Side-chain swaps in a minibinder against a Sodalis praecaptivus protein

The target was a putative antibiotic synthesis protein from Sodalis praecaptivus, and the sequence used may represent just one domain of it. The site addressed was a helical surface with a neighbouring loop, presenting a mixture of charged and nonpolar side chains. Every structure here was computed rather than measured, and any effect on binding is likewise a prediction.

Target sequence: MTADYIRKLIYKIACDTTGEAVEMINASGRLTIPARDAIEFMVRLEALLDCSLGWTRYQPLTISVDELTDIVHRAYHARASAGKAFFSYHP

Starting 90-residue minibinder: MSERERNARLAEEFLAEIDRVVREHPPVGRQPNDVKTLQLALEAFGSGEASVDDARWHVRFALRVAERDAPRSPFAREFARLLRRRLARL

This is the structural model for those sequences.
């Protein structure tokens, strides 16, 4: 699975879950997804990729599309057994 | 019993009932995703990360979807019945 394909899936799922136009995401290169939608977004993304990302927090998802694509690409190639949190960006 | 303990108990009971309905009436298609989304929201509610208003919102959203699917899905019928009961208790 390529990073380009993962990026396309991220755009599709983000638009489907938020109802926002893809143009908004394209213009900024960033996702801003409120907490209520972020859970559904992550569930759908993990299901389509058959890949656990370890997102369990009830919080808004604010992240660049490129950064999320990279996280997913690494998690996918680490196999499904890597159920640990891939959102390790805290001190 | 504190509010935090009450919410944790409500979430635990609700999650256990969801597991029972899933076992007795296996979800199909996108329904496993709908179940997982609600389970994560209820876990967040039980831990204090999500408010009771957030939990109600997720239950109401899941209920609308389940009611739409109920004519064609035994899972959706039983899930909707469970969701109505538990929404009243939140």

In the starting model, binder helix 2 lay along target Ile39, Glu40 and Val43, with binder Arg30 close to target Arg44. Binder helix 3 faced target Arg36 and reached Tyr58 in the target loop. Each variant was made from, and compared with, the best design so far, called the baseline. All swaps were in the binder.

Ala50Met gave a much poorer predicted binder than the starting design. Ala50, in the loop between binder helices 2 and 3, rested against target Tyr58, and methionine did too. However, binder His58 lost both its hydrogen bond and its packing with that tyrosine, which formed a hydrogen bond with binder Asp54 instead. The longer side chain probably disturbed a close fit around the ring. The swap was dropped.

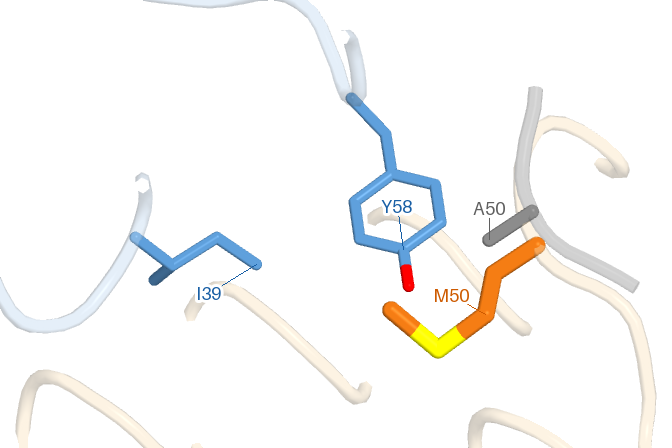
Ala50Met beside target Ile39 and Tyr58, with the old side chain in gray, the new one in orange and target residues in blue. These views use one predicted model apiece and draw its polar contacts as dashes; some don't hold up in repeat predictions, and the text doesn't count them.

With Asp54Trp, predicted binding was far weaker. Asp54, on binder helix 3, had formed a salt bridge with target Arg36 while lying against target Tyr58. Tryptophan is bulky and has no negative charge to offer an arginine. The binder adopted a different pose, in which the new ring met target Met1, Leu48 and Leu49. This suggested that the aspartate helped hold the original arrangement, and it stayed in the baseline.

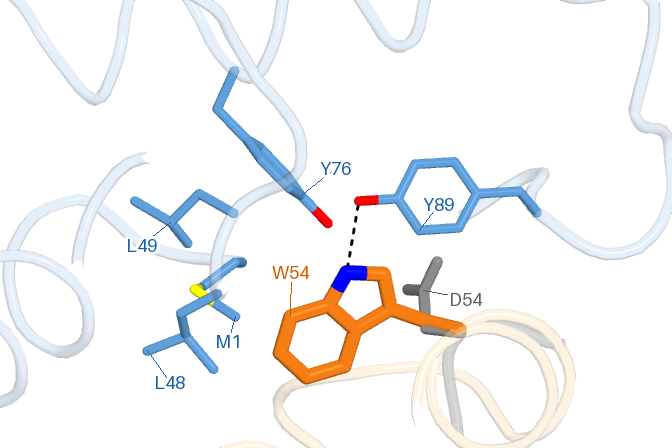
Asp54Trp, with the old binder laid onto the new pose and target Met1, Leu48, Leu49, Tyr76 and Tyr89 drawn.

Pro32Arg/Asn33Glu increased predicted affinity. Both positions are on binder helix 2, and position 32 had no consistent target contact before or after. Asn33 had touched target Val43; glutamate kept that contact, reached target Ala47 and formed a salt bridge with target Arg44. Nearby, binder Asp34 also paired with Arg44, while binder Arg30 settled against Arg44 and gained a salt bridge to target Glu40. Glutamate plausibly suited this spot because its carbon stem could cover nonpolar residues while its tip met a positive charge, although the two swaps were not tested separately. This variant became the baseline.

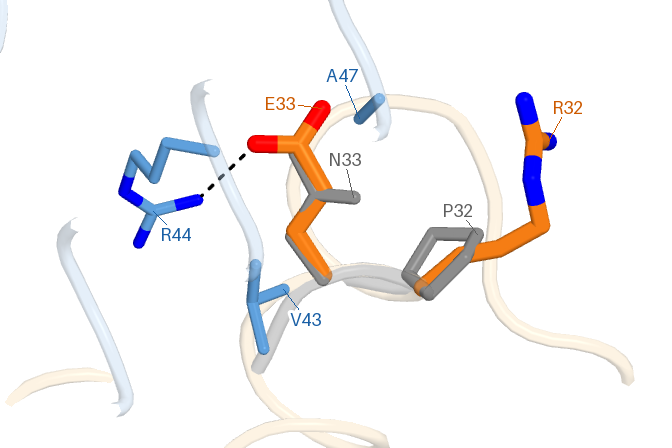
Pro32Arg/Asn33Glu with target Val43, Arg44 and Ala47.

Asp54Leu/Phe61Tyr was expected to hurt binding severely. Leucine removed the charge that had paired with target Arg36, and tyrosine added a hydroxyl to a helix 3 ring that had only grazed target Glu40. The variant could not be placed reliably on the target, so there were no new contacts to interpret. Losing the aspartate was a likely cause, but a contribution from the tyrosine could not be excluded. Neither swap was kept.

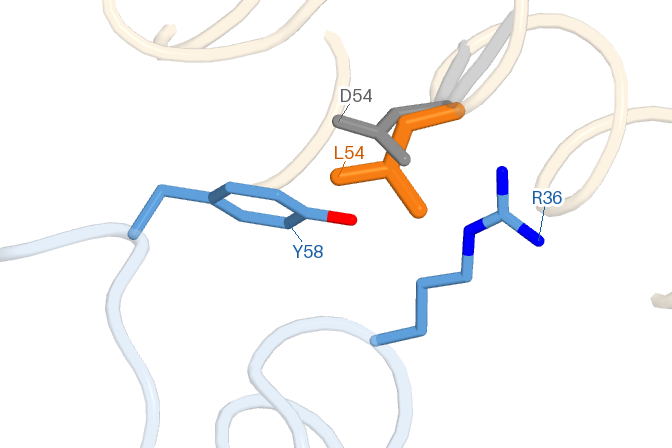
Asp54Leu in the variant laid onto the earlier design's pose, with target Arg36 and Tyr58.

Predicted affinity fell sharply with Asp54Met/Phe61Trp, which was also discarded. Methionine is more flexible than leucine but no more able to form a salt bridge with target Arg36, and tryptophan put a larger ring near target Glu40. Again, no dependable binding arrangement emerged, and the effects of the two swaps could not be separated.

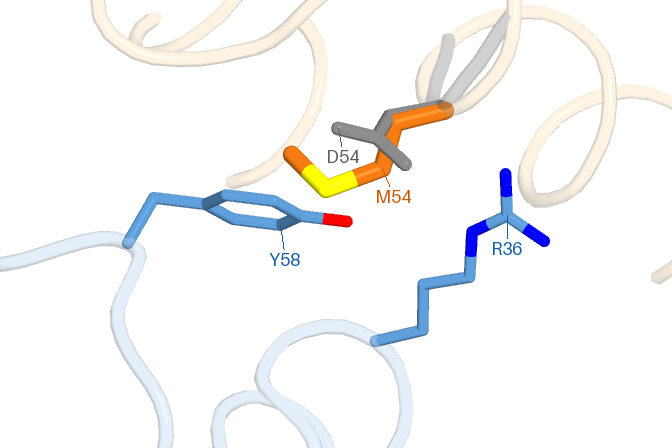
Asp54Met near target Arg36 and Tyr58, with the variant superimposed on the earlier design's pose.

Phe61Arg made a better predicted binder. Where phenylalanine had made only a glancing contact with target Glu40, arginine formed a salt bridge. Binder Arg30 lost its own bridge to Glu40, so the glutamate in effect changed partners. A long, positively charged side chain on helix 3 apparently served this acidic residue better than a nonpolar ring had. The swap joined Arg32 and Glu33 in the new baseline.

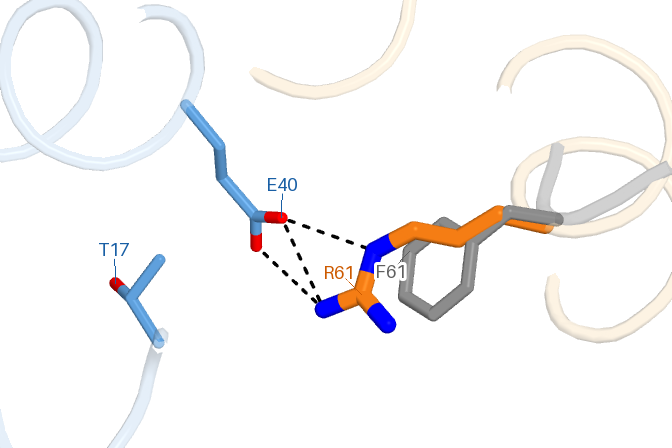
Phe61Arg with target Thr17 and Glu40.

Thr37Val/Pro74Ser left predicted binding essentially unchanged. Thr37, on binder helix 2, lay against target Glu40. Valine, which has a similar shape with a methyl in place of the hydroxyl, kept that contact and added target Val43. Binder Arg30 also regained its salt bridge to Glu40, while position 74, on helix 4, had no lasting target contact with either residue. The added contacts brought no clear benefit, and the baseline was retained.

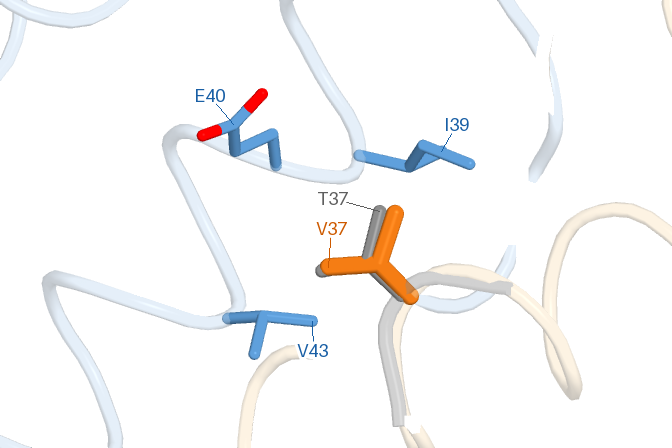
Thr37Val beside target Ile39, Glu40 and Val43.

Glu49Val/Asp54Ile was a far poorer predicted binder. In the baseline, Glu49 in the binder loop paired with target Arg57, just as Asp54 paired with target Arg36. Branched nonpolar side chains could replace neither salt bridge, and the model no longer gave a trustworthy pose. Because replacing Asp54 alone had already been so costly, this variant said little about the value of Glu49. Both acidic residues stayed.

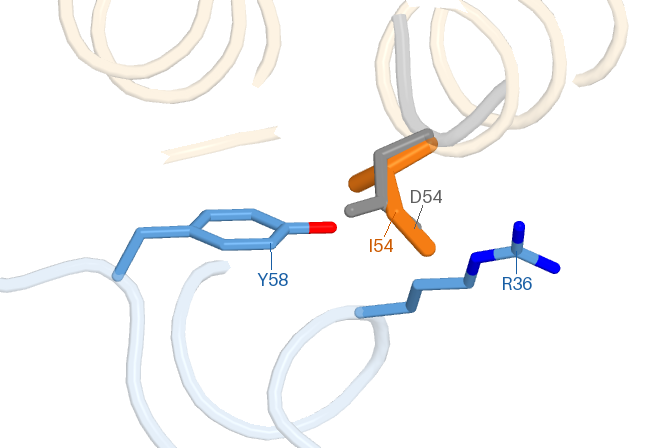
Asp54Ile with target Arg36 and Tyr58, shown with the variant laid onto the earlier design's pose.

His25Phe made no appreciable difference to predicted affinity. This binder loop position had no persistent contact with the target as either histidine or phenylalanine, so the more hydrophobic ring presumably had nothing there to bury itself against. It was not carried forward.

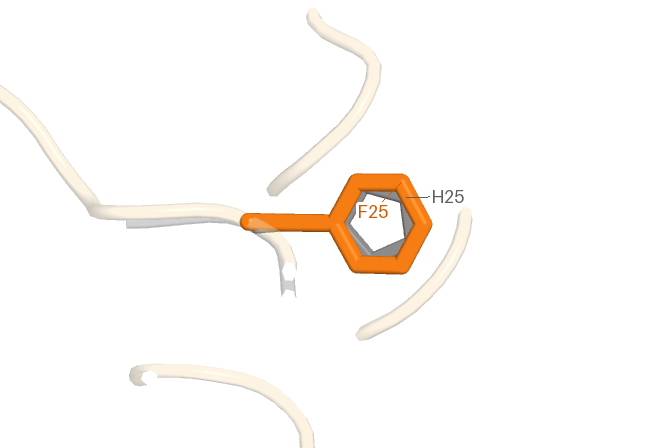
His25Phe, with no target residue close enough to be drawn.

Predicted binding was weaker with Glu33Lys/Asp53Glu. Lysine still covered target Val43 and Ala47, but the salt bridge from position 33 to target Arg44 was gone. Binder Asp34 also lost its bridge to that arginine, and binder Arg30 no longer lay against it. Position 53, on helix 3, only brushed target Arg36 before and after. Placing a positive charge beside Arg44 was therefore the likelier cause, and the baseline stood.

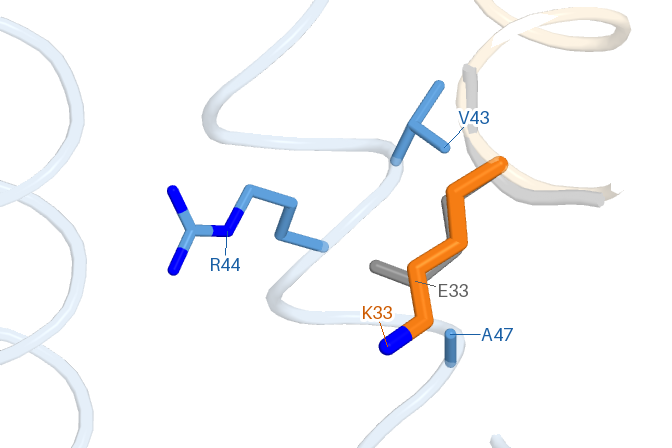
Glu33Lys with target Val43, Arg44 and Ala47.

Glu49Tyr/Asp54Val greatly decreased predicted affinity. The swaps removed the acidic partners of target Arg57 and Arg36, and the binder's placement became too uncertain to describe. A tyrosine ring can stack against arginine, but any such interaction was evidently not enough to rescue a variant that also lacked Asp54. The pair was set aside.

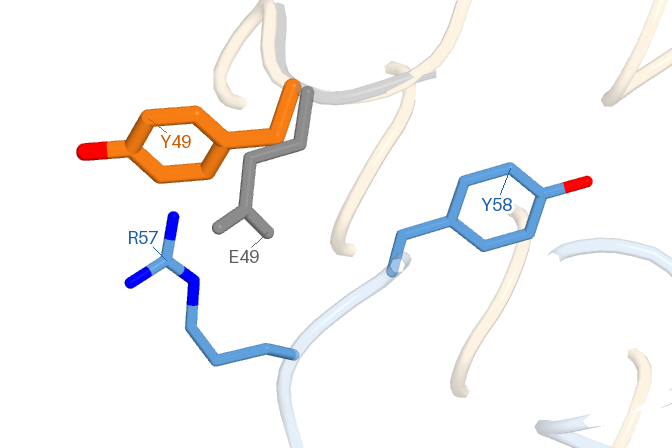
Glu49Tyr near target Arg57 and Tyr58, with the variant overlaid on the earlier design's pose.

Glu33Trp/His58Trp was expected to hurt a great deal. Glu33 had paired with target Arg44, while His58, on binder helix 3, had nestled against target Arg36 and Tyr58 and hydrogen-bonded to the tyrosine. With a large ring at both positions, no reliable complex was predicted. Lost polar interactions or crowding at either place could have been responsible, and neither swap was adopted.

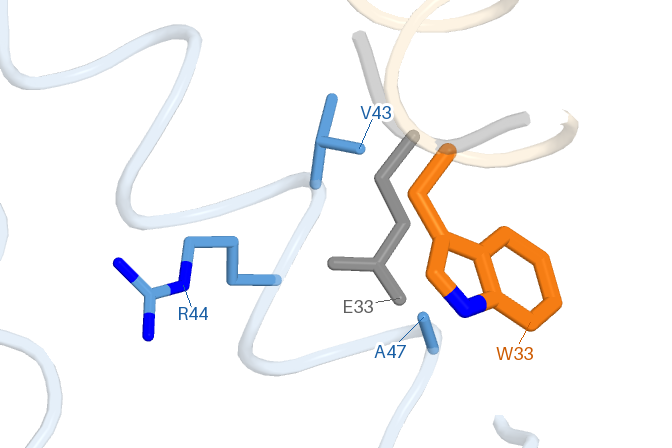
Glu33Trp with target Val43, Arg44 and Ala47.

For Ala50Leu/Asp54Pro, predicted binding was much weaker, and the baseline remained as it was. Both original residues had touched target Tyr58. Leucine added bulk where methionine had been poorly tolerated, while proline removed the charge facing target Arg36 and, lacking a backbone amide hydrogen, may have strained helix 3. No credible pose was available to distinguish these explanations.

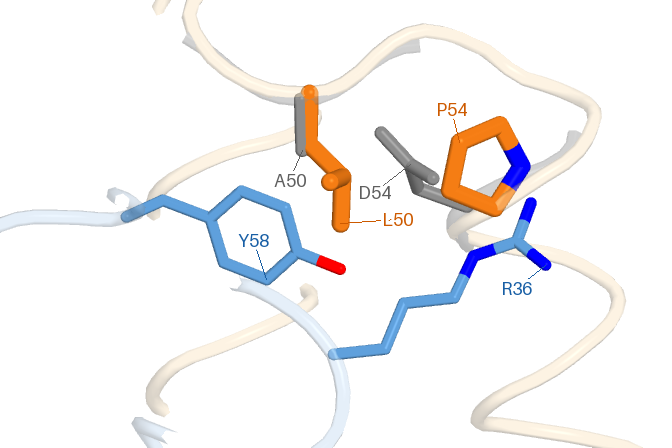
Ala50Leu/Asp54Pro in the variant laid onto the earlier design's pose, with target Arg36 and Tyr58.

His58Gln produced a much poorer predicted binder. Glutamine preserved the hydrogen bond to target Tyr58 and added one to the backbone of target Arg36, but it lost the histidine ring's packing against both residues. Elsewhere, binder Arg61 gained a salt bridge to target Asp37, while the bridges from binder Glu33 to target Arg44 and binder Glu49 to target Arg57 disappeared. Hydrogen bonding alone seemed insufficient here, perhaps because the flat ring helped seat the wider interface. Histidine was retained.

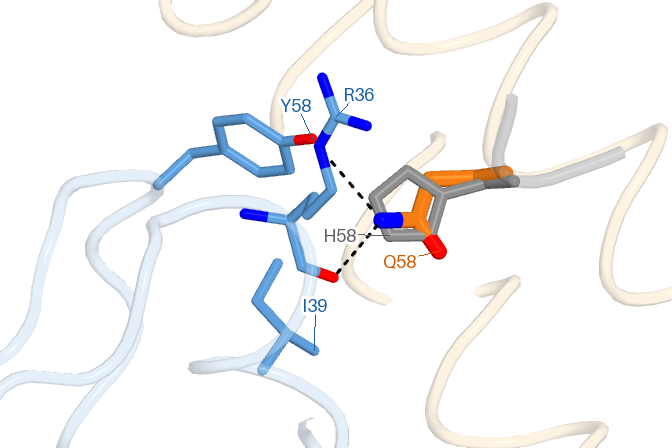
His58Gln beside target Arg36, Ile39 and Tyr58.

Arg30Met/Glu33Arg decreased predicted affinity. On binder helix 2, methionine kept the contact with target Arg44 and removed a positive charge that had sat close to it. Arginine at position 33, however, introduced another, and touched only target Ala47, giving up Val43 and the salt bridge to Arg44. Binder Asp34 lost its bridge as well. The resemblance to the lysine variant pointed to charge reversal at position 33, although the methionine's own effect remained unknown. Neither swap was kept.

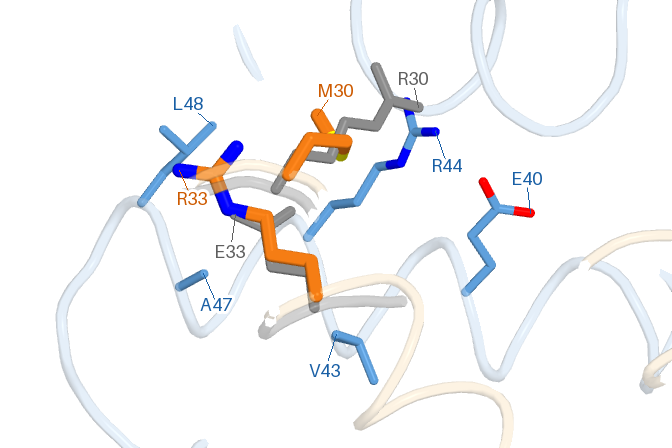
Arg30Met/Glu33Arg with target Glu40, Val43, Arg44, Ala47 and Leu48.

With Arg30Phe/His58Phe, predicted binding was far weaker. Phe30 made only marginal contact with target Arg44, against which the arginine had rested. Phe58 kept the contacts with target Arg36 and Tyr58 and added target Ile39, but could not hydrogen-bond to the tyrosine, which bonded to binder Asp54 instead. Taken with the glutamine result, this suggested that position 58 needed both a ring and a polar group, though the swap at position 30 may have shared in the loss. The baseline was unchanged.

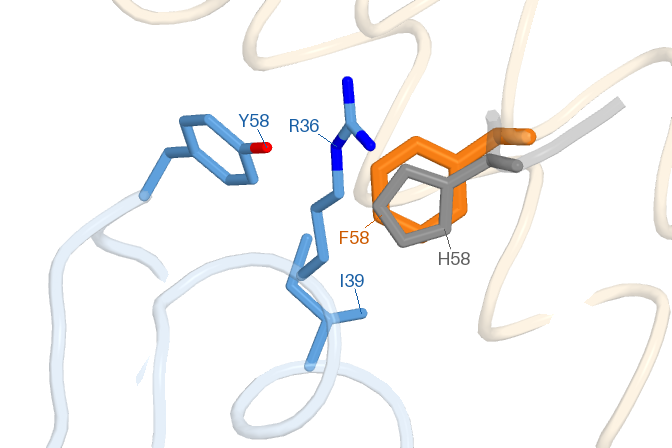
His58Phe beside target Arg36, Ile39 and Tyr58.

The best design overall was Pro32Arg/Asn33Glu/Phe61Arg, a far better predicted binder than the starting design, with a confidently modelled interface.

Final sequence: MSERERNARLAEEFLAEIDRVVREHPPVGRQREDVKTLQLALEAFGSGEASVDDARWHVRRALRVAERDAPRSPFAREFARLLRRRLARL

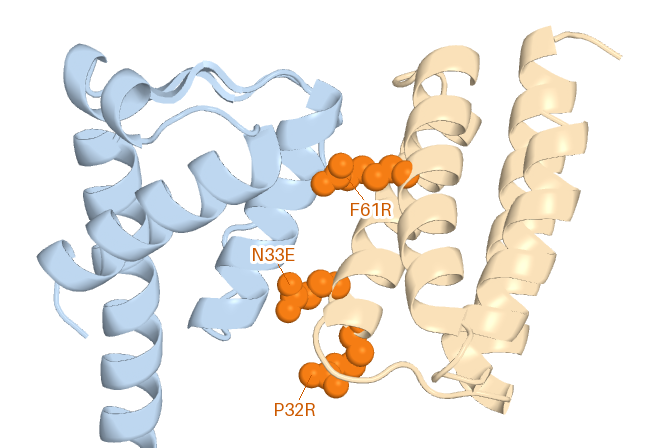
The whole final complex, with the target in pale blue, the binder in pale orange and the side chains that differ from the start as orange spheres.

For this target, the predictions favor a binder that meets the exposed charges with opposite ones and fits closely around target Tyr58. Near that tyrosine and target Arg36, they favor aspartate at binder position 54, a small alanine at 50, and histidine at 58, whose compact ring can both pack and hydrogen-bond. Target Arg44 appears best served by glutamate at binder position 33, supported by Asp34, and target Glu40 by arginine at 61. Binder Glu49 supplies a partner for target Arg57, although its value was never isolated. Binder Lys36, Thr37, Leu40, Ala44 and Trp57 complete the modelled packing against target Val43, Glu40, Ile39, Tyr58 and Arg36, respectively. The predictions argue against nonpolar replacements at 54, extra bulk at 50, positive charge at 33, and side chains at 58 that offer only a ring or only hydrogen bonds.